A minibinder against the PDZ domain of a DegP-like protease

The target was the PDZ domain of a probable periplasmic DegP-like serine endoprotease from Hahella chejuensis.

Target sequence: LKDTGAVKRGWLGVLIQEVNKDLAESFNLNKPRGALVAQVMKGSPADKAGLQPGDVIVSYNGNEIGLSSELPHLVGRTSPGQKASMKVVRRG

The starting design was a helical minibinder of 84 residues.

Starting sequence: HHHEHERRALRRIAQAIFDIILEIMYSLFEIIERLRERLRRRLSERERRRLDREFDEIDRIIMKLIISMYSLRARVMRAIRRLQ

Predicted structure:
């Protein structure tokens, strides 16, 4: 597991998808959970934080992520200028 | 100790193969991004937007393949675990 740095405003700059059973197993997750990063927009907070395509975000600001659709809501609640933390599984 | 040593060896070999494939695919992704950067330097903002649209599509295709490879890894590892 890797922790990545803070993000700016309520925007992260990633395209995400669900983590299905096969992907969860491949990343050694105990169940289908998290948000798989499909793309990182250049210059975005995610890019500056070191997120890479293929990362699985499993926690945002201490909130465990079940369905990938939860991540946009959590990110949207981050106030401008506030730091945020993420837990990421990379390559399993 | 019956077939466990053999299964362990197969898992290590399969993992190594997938690691190599994924490294190559991420290297390709990086090379494509470097090419985008070189091309962008001499372009107007309008031309850059068009270039970025094309390269974003290429990125999506490569990432789709990477994600498929992770899924395939899981299936192969599962198949190895089922060997007697």
């Amino acid at each position: 597991l890797k922790d990545t740095g803070a993000v700016k405003r309520g925007w992260l700059g990633v395209l995400i998808q669900e983590v299905n059973k096969d992907l969860a197993e491949s990343f050694n997750l105990n169940k289908p959970r998290g948000a798989l990063v499909a793309q990182v927009m250049k210059g975005s907070p995610a890019d500056k934080a070191g997120l890479q395509p293929g990362d699985v975000i499993v926690s945002y600001n201490g909130n465990e992520i079940g369905l990938s659709s939860e991540l946009p809501h959590l990110v949207g609640r981050t106030s401008p200028g506030q730091k945020a933390s993420m837990k990421v599984v990379r390559r399993g | 100790h019956h077939h466990e040593h053999e299964r362990r060896a197969l898992r290590r070999i399969a993992q190594a193969i997938f690691d190599i494939i994924l490294e190559i695919m991420y290297s390709l992704f990086e090379i494509i991004e470097r090419l985008r950067e070189r091309l962008r330097r001499r372009l107007s903002e309008r031309e850059r937007r068009r270039l970025d649209r094309e390269f974003d599509e290429i990125d999506r295709i490569i990432m789709k393949l990477i994600i498929s490879m992770y899924s395939l890894r899981a299936r192969v590892m599962r198949a190895i675990r089922r060997l007697q």

The site on the target comprised a helical stretch bearing K21, D22, L23, E25, S26 and F27, strand residues including L36, A38 and Q39, and loop residues including K42, Q52, P53 and R91. Two binder helices lay across it. All structures were computed, and every gain, loss or retention of binding was calculated rather than measured. Each design was made by mutating the running best, initially the starting design, and was compared with it.

The first design carried Y26M. Binder Y26, in the first helix, had hydrogen-bonded to the backbone of target P53 and rested against R91. The prediction was that, should Y26M be adopted, the target would be held more weakly. No reliable binding pose emerged. Methionine lacks both the ring and the hydroxyl, so it probably could not replace those interactions.

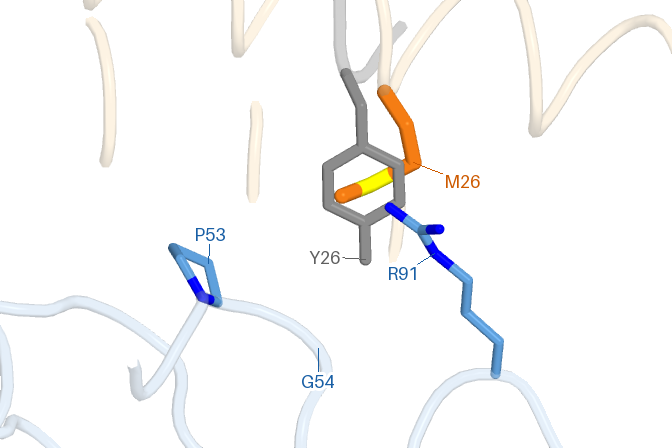
Y26M beside target P53, G54 and R91, with the old side chain gray, the new one orange and target residues blue. Each close-up shows one of several predicted models, with close polar atoms joined by dashes; the discussion ignores those that don't recur across predictions.

R75Y altered a second-helix arginine that had leaned on target D22 and formed a salt bridge with it. On this prediction, the mutation would make binding weaker. The binder's placement became uncertain, plausibly because a neutral ring could not pair with the carboxylate.

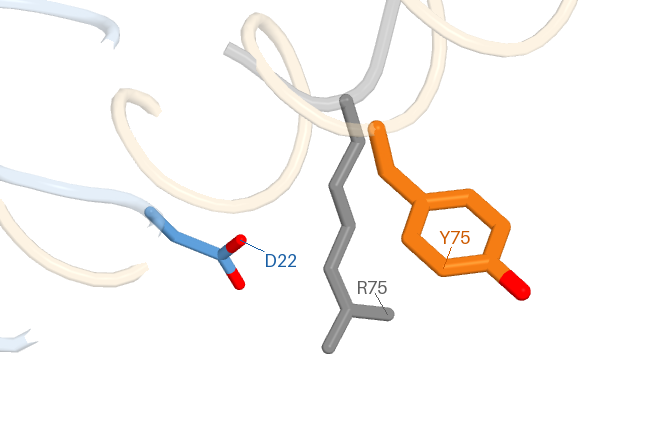
R75Y beside target D22.

Y70R replaced a second-helix tyrosine that had lain against target F27 and R91, with a backbone hydrogen bond to S26. Carrying Y70R, the binder was predicted to be much weaker than the running best. The model could not settle on a complex. Arginine would have brought a positive charge near target R91 and removed an aromatic partner for F27.

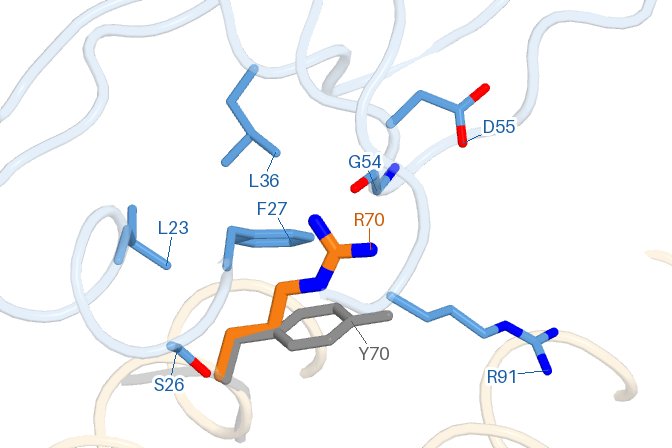
Y70R laid onto the earlier pose, with target S26, F27 and R91 among the residues drawn.

In R36D+R78K, binder R36 had made no lasting contact, whereas R78 had bridged to target D22 and E25. The binder with this pair was expected to bind less avidly than the running best. Its pose was unresolved. Lysine may have spanned two carboxylates less well than arginine, but the two mutations could not be separated.

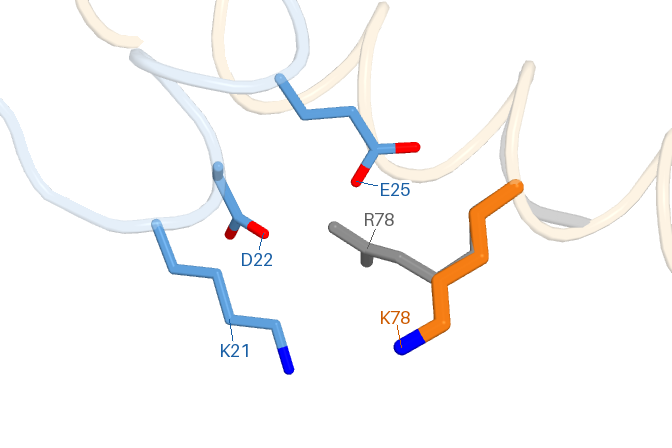
R78K laid onto the earlier pose, near target K21, D22 and E25.

E23D+R81K shortened a charged side chain on each helix. Binder E23 had lacked a steady partner, and R81 had paired with target E25. Predicted binding went up greatly, and this design became the running best. Binder D23 formed a salt bridge with target R91, while K81 kept the one with E25. The pose also shifted: binder Y26 gained target Q52, I66 gained P53, M63 exchanged A38 for Q39, and I67 left Q17 and L23. The new salt bridge was a plausible cause, although neither mutation was made alone.

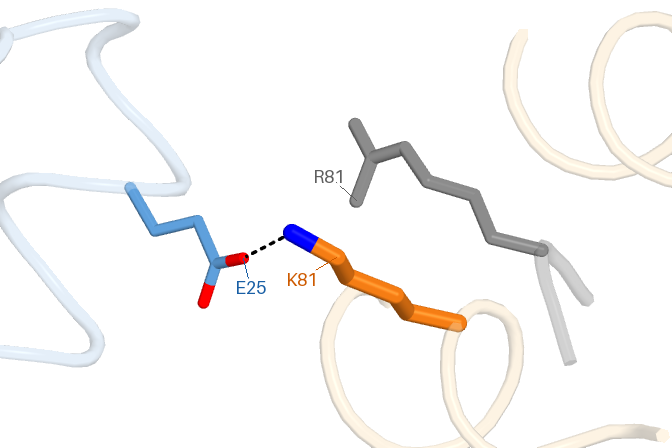
R81K beside target E25.

F18V+K64Q changed binder F18, which had grazed target R91, and K64, which had no consistent contact. The binder bearing them was predicted to stick worse than the running best. V18 lost touch with the target and Q64 only brushed Q17. Some packing was gained elsewhere, but binder E33 lost its salt bridge to target K42 and Y26 left Q52, which may have outweighed it.

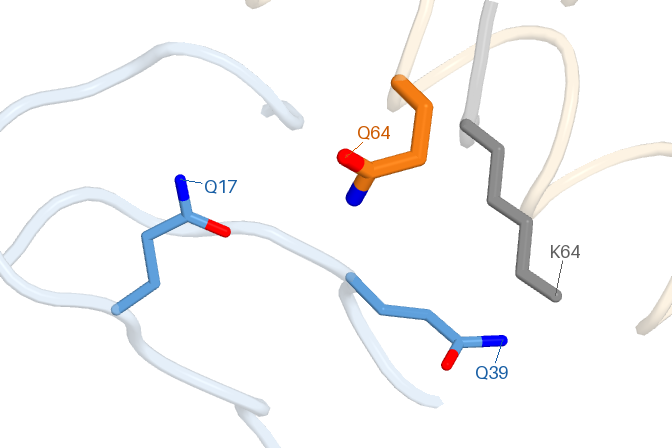
K64Q near target Q17 and Q39.

F18L+Y70H changed the same phenylalanine along with binder Y70, which now lay against target F27, G54 and R91. Were the pair adopted, the model indicated, the target would be held more weakly. L18 made no steady contact. In a shifted pose, H70 sat against target L23, S26 and F27 and hydrogen-bonded to S26, but no longer reached G54 or R91. Despite new contacts, including a salt bridge from binder E30 to R91, the Y26 hydrogen bond and the E33 salt bridge were lost. The smaller ring may have seated the binder differently, though F18L could have contributed.

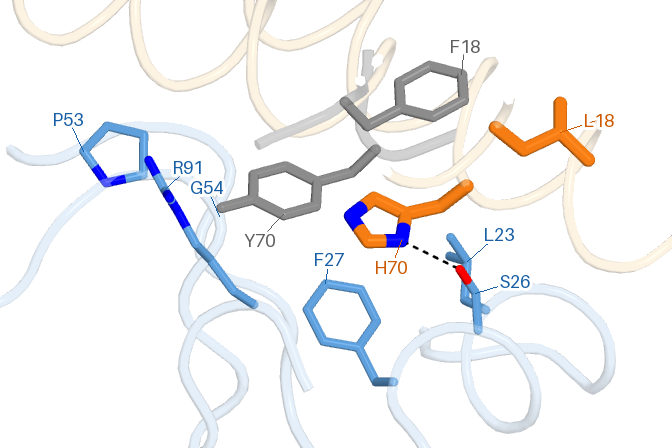
Y70H and F18L, with target S26, F27, P53 and R91 among the residues drawn.

Y26F removed only the hydroxyl from the tyrosine that touched target Q52 and hydrogen-bonded to the P53 backbone. By calculation, it would make binding far weaker. No dependable pose remained. Together with Y26M, this suggested that hydrophobic bulk was insufficient and that the hydrogen bond mattered.

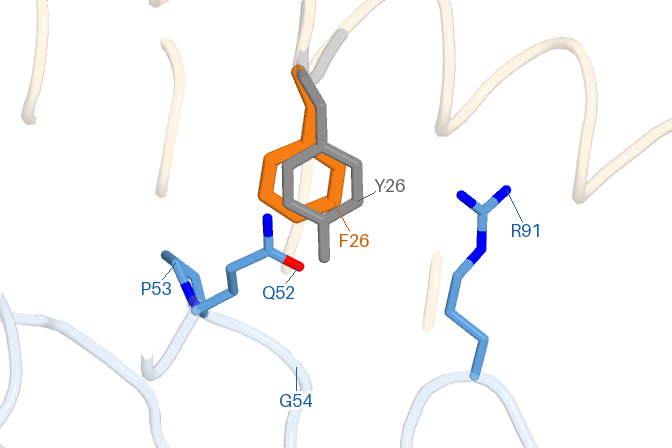
Y26F laid onto the earlier pose, near target Q52, P53, G54 and R91.

M77L changed a second-helix methionine that had only skimmed target S26. Carrying it, the binder was probably far weaker than the running best, according to the model. The complex became ill-defined. So slight a contact did not explain the result, although branched leucine may have fitted less readily than flexible methionine.

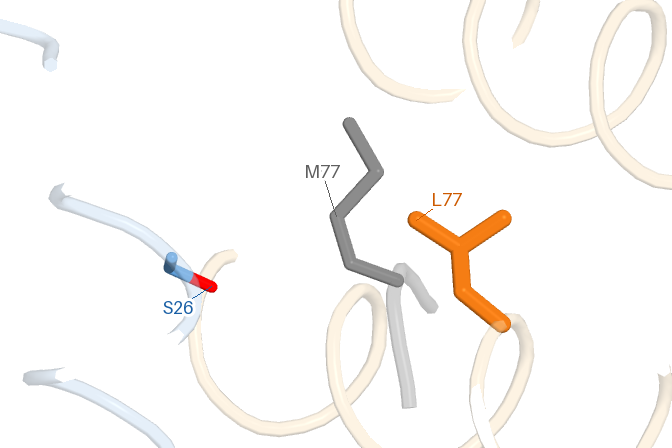
M77L beside target S26.

A74S+R78A changed two residues facing the target's helix: A74 had nestled against D22 and L23, and R78 had touched D22 and formed a salt bridge with it. The binder with both was expected to bind far less avidly than the running best. It could not be placed with confidence. Loss of the charge pair or a hydroxyl in a tight space could each have been responsible.

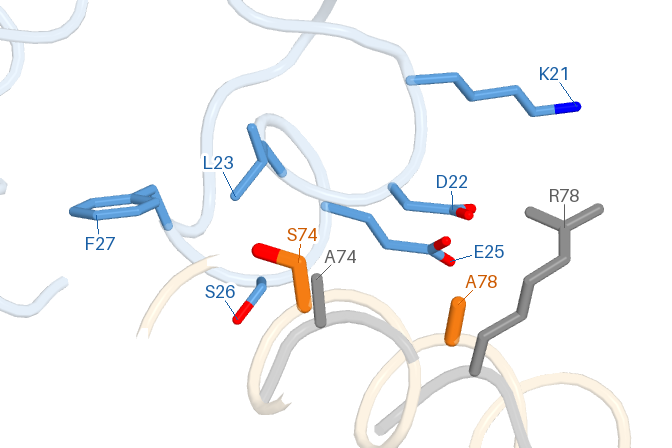
A74S and R78A laid onto the earlier pose, along target K21, D22, L23, E25, S26 and F27.

E33N neutralized the first-helix glutamate paired with target K42. Computed binding went down. N33 found no steady partner, and packing rearranged, with binder I66 and I67 leaving target P53 and I67 meeting L36. A shorter, uncharged amide presumably could not retain the lysine.

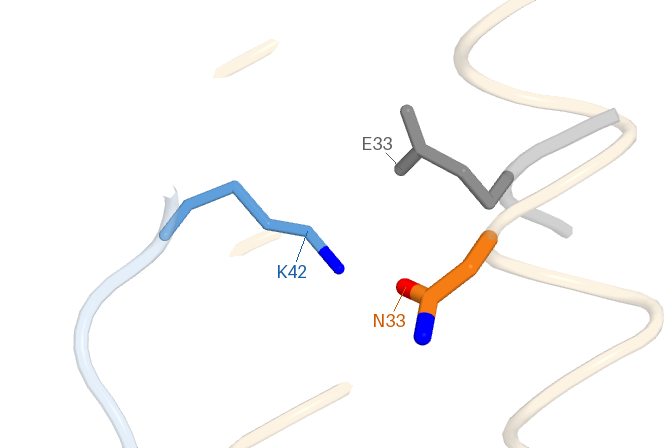
E33N near target K42.

D23Q replaced the binder aspartate that bridged to target R91. The binder bearing it was predicted to stick much worse than the running best, and no trustworthy pose was found. Since glutamine is neutral and the original glutamate had made no steady contact, both charge and short length seemed to matter.

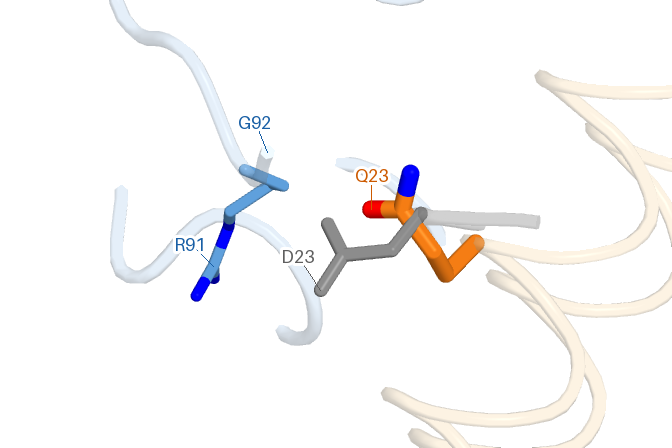
D23Q near target R91 and G92.

L22A+A74Y changed binder L22, in marginal contact with target R91, and A74, which sat against target D22 and L23. Should these be adopted, the prediction ran, the target would be held far more weakly. The pose was indeterminate. Tyrosine probably crowded the target's helix, though trimming L22 may also have hurt.

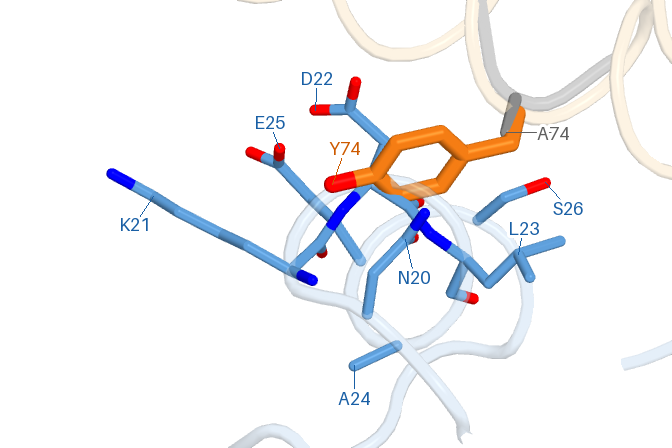
A74Y laid onto the earlier pose, beside target residues N20 through S26.

A74G removed the methyl group that contacted target D22 and L23. On this prediction, it would make binding stronger, and it joined E23D+R81K in the running best. G74 only lightly touched target D22, E25 and S26. Binder Y70 regained its backbone hydrogen bond to S26, R75 met D22 and I67 met L36, while I66 and I67 left P53. Glycine usually costs helix stability, but here it may have let the two helices fit together more closely, consistent with the poorer designs containing larger residues at this position.

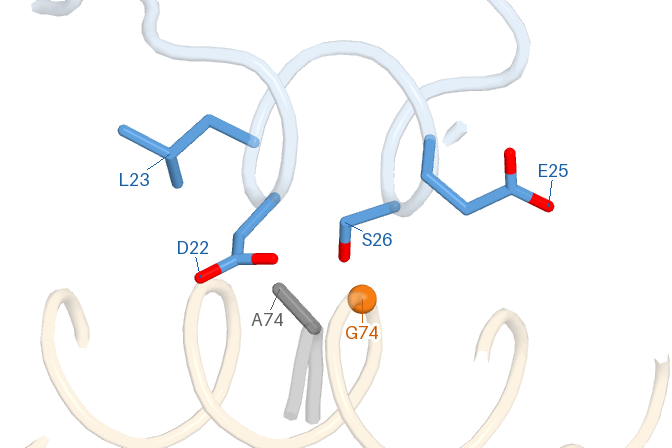
A74G beside target D22, L23, E25 and S26.

R36V+Y70V replaced binder R36, which lay near the like charge of target K42, and Y70, with its contacts to S26, F27, G54 and R91. Carrying both, the binder was computed to be much weaker than the running best. No convincing arrangement was obtained. Any relief of repulsion was probably outweighed by losing the ring, in keeping with the other Y70 replacements.

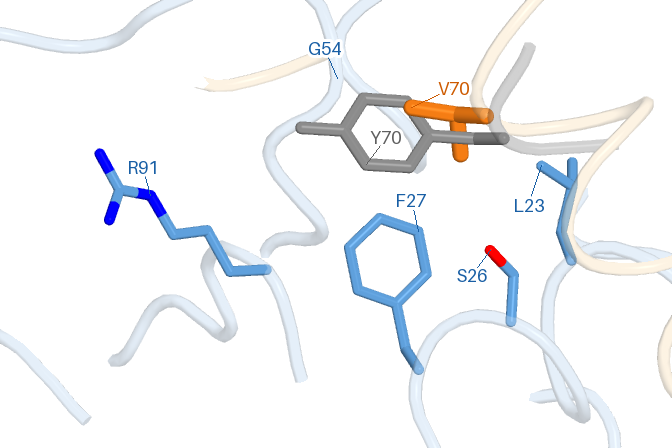
Y70V near target L23, S26, F27, G54 and R91.

R60Q changed a second-helix arginine that just reached target Q39. The binder with it was expected to bind about as avidly as the running best. Q60 made the same faint contact, suggesting that this charge contributed little, and the mutation was not kept.

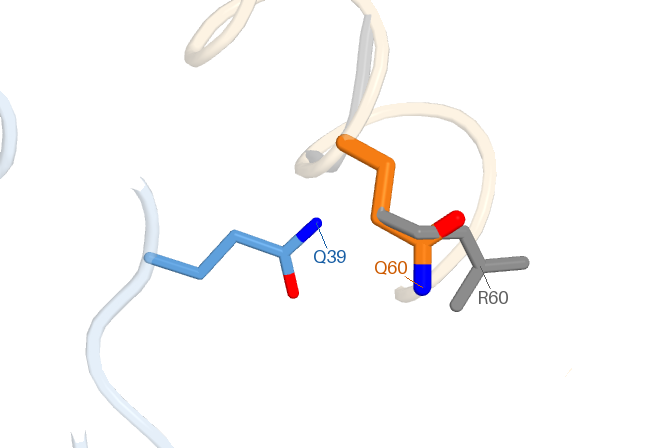
R60Q beside target Q39.

S71E lengthened a second-helix serine that had brushed target D22 and L23. Predicted binding stayed roughly put, so the running best was unchanged. E71 hydrogen-bonded to target N20 and rested on L23, and binder R75 gained a salt bridge to D22. However, E71 also approached the negative D22, which may have cancelled those gains.

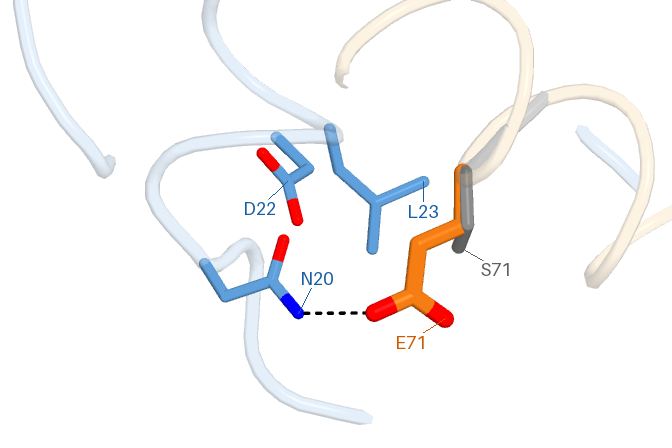
S71E beside target N20, D22 and L23.

H2N+S71E combined that serine mutation with one at binder H2, a loop residue without steady target contact. The binder bearing both was modelled as sticking about as well as the running best, and was not retained. N2 stayed unengaged and E71 repeated its mixed contacts. Added packing of binder F29 on target P53 made no evident difference.

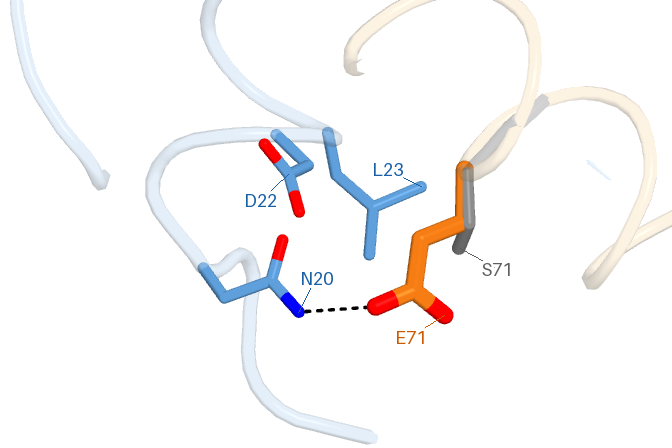
S71E in the design with H2N, beside target N20, D22 and L23.

The best design overall carried E23D+A74G+R81K. It had a confidently modelled interface and was predicted to bind far better than the starting design.

Final sequence: HHHEHERRALRRIAQAIFDIILDIMYSLFEIIERLRERLRRRLSERERRRLDREFDEIDRIIMKLIISMYSLRGRVMRAIKRLQ

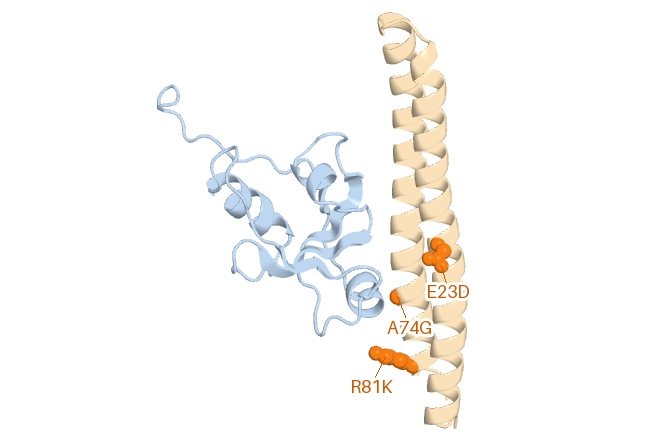
The whole final complex, with the target pale blue, the binder pale orange and the side chains differing from the start as orange spheres.

The predictions favored tyrosine at two binder positions: 26, for a hydrogen bond to the target's P53 backbone, and 70, for packing against F27, G54 and R91. They favored acids facing the target's basic residues, with a short aspartate at 23 for R91 and glutamate at 33 for K42. Opposite the target's acidic D22 and E25 they favored positive side chains, namely R75, R78 and K81, with glycine at 74 and methionine retained at 77. Binder M63 and I67 supplied hydrophobic packing, R73 hydrogen-bonded to target S26 and R91, and D19 paired with R91, but these were never varied. Positions 60 and 71 tolerated the mutations tried. The changes to avoid were replacing either tyrosine, neutralizing the paired charges and adding bulk at 74.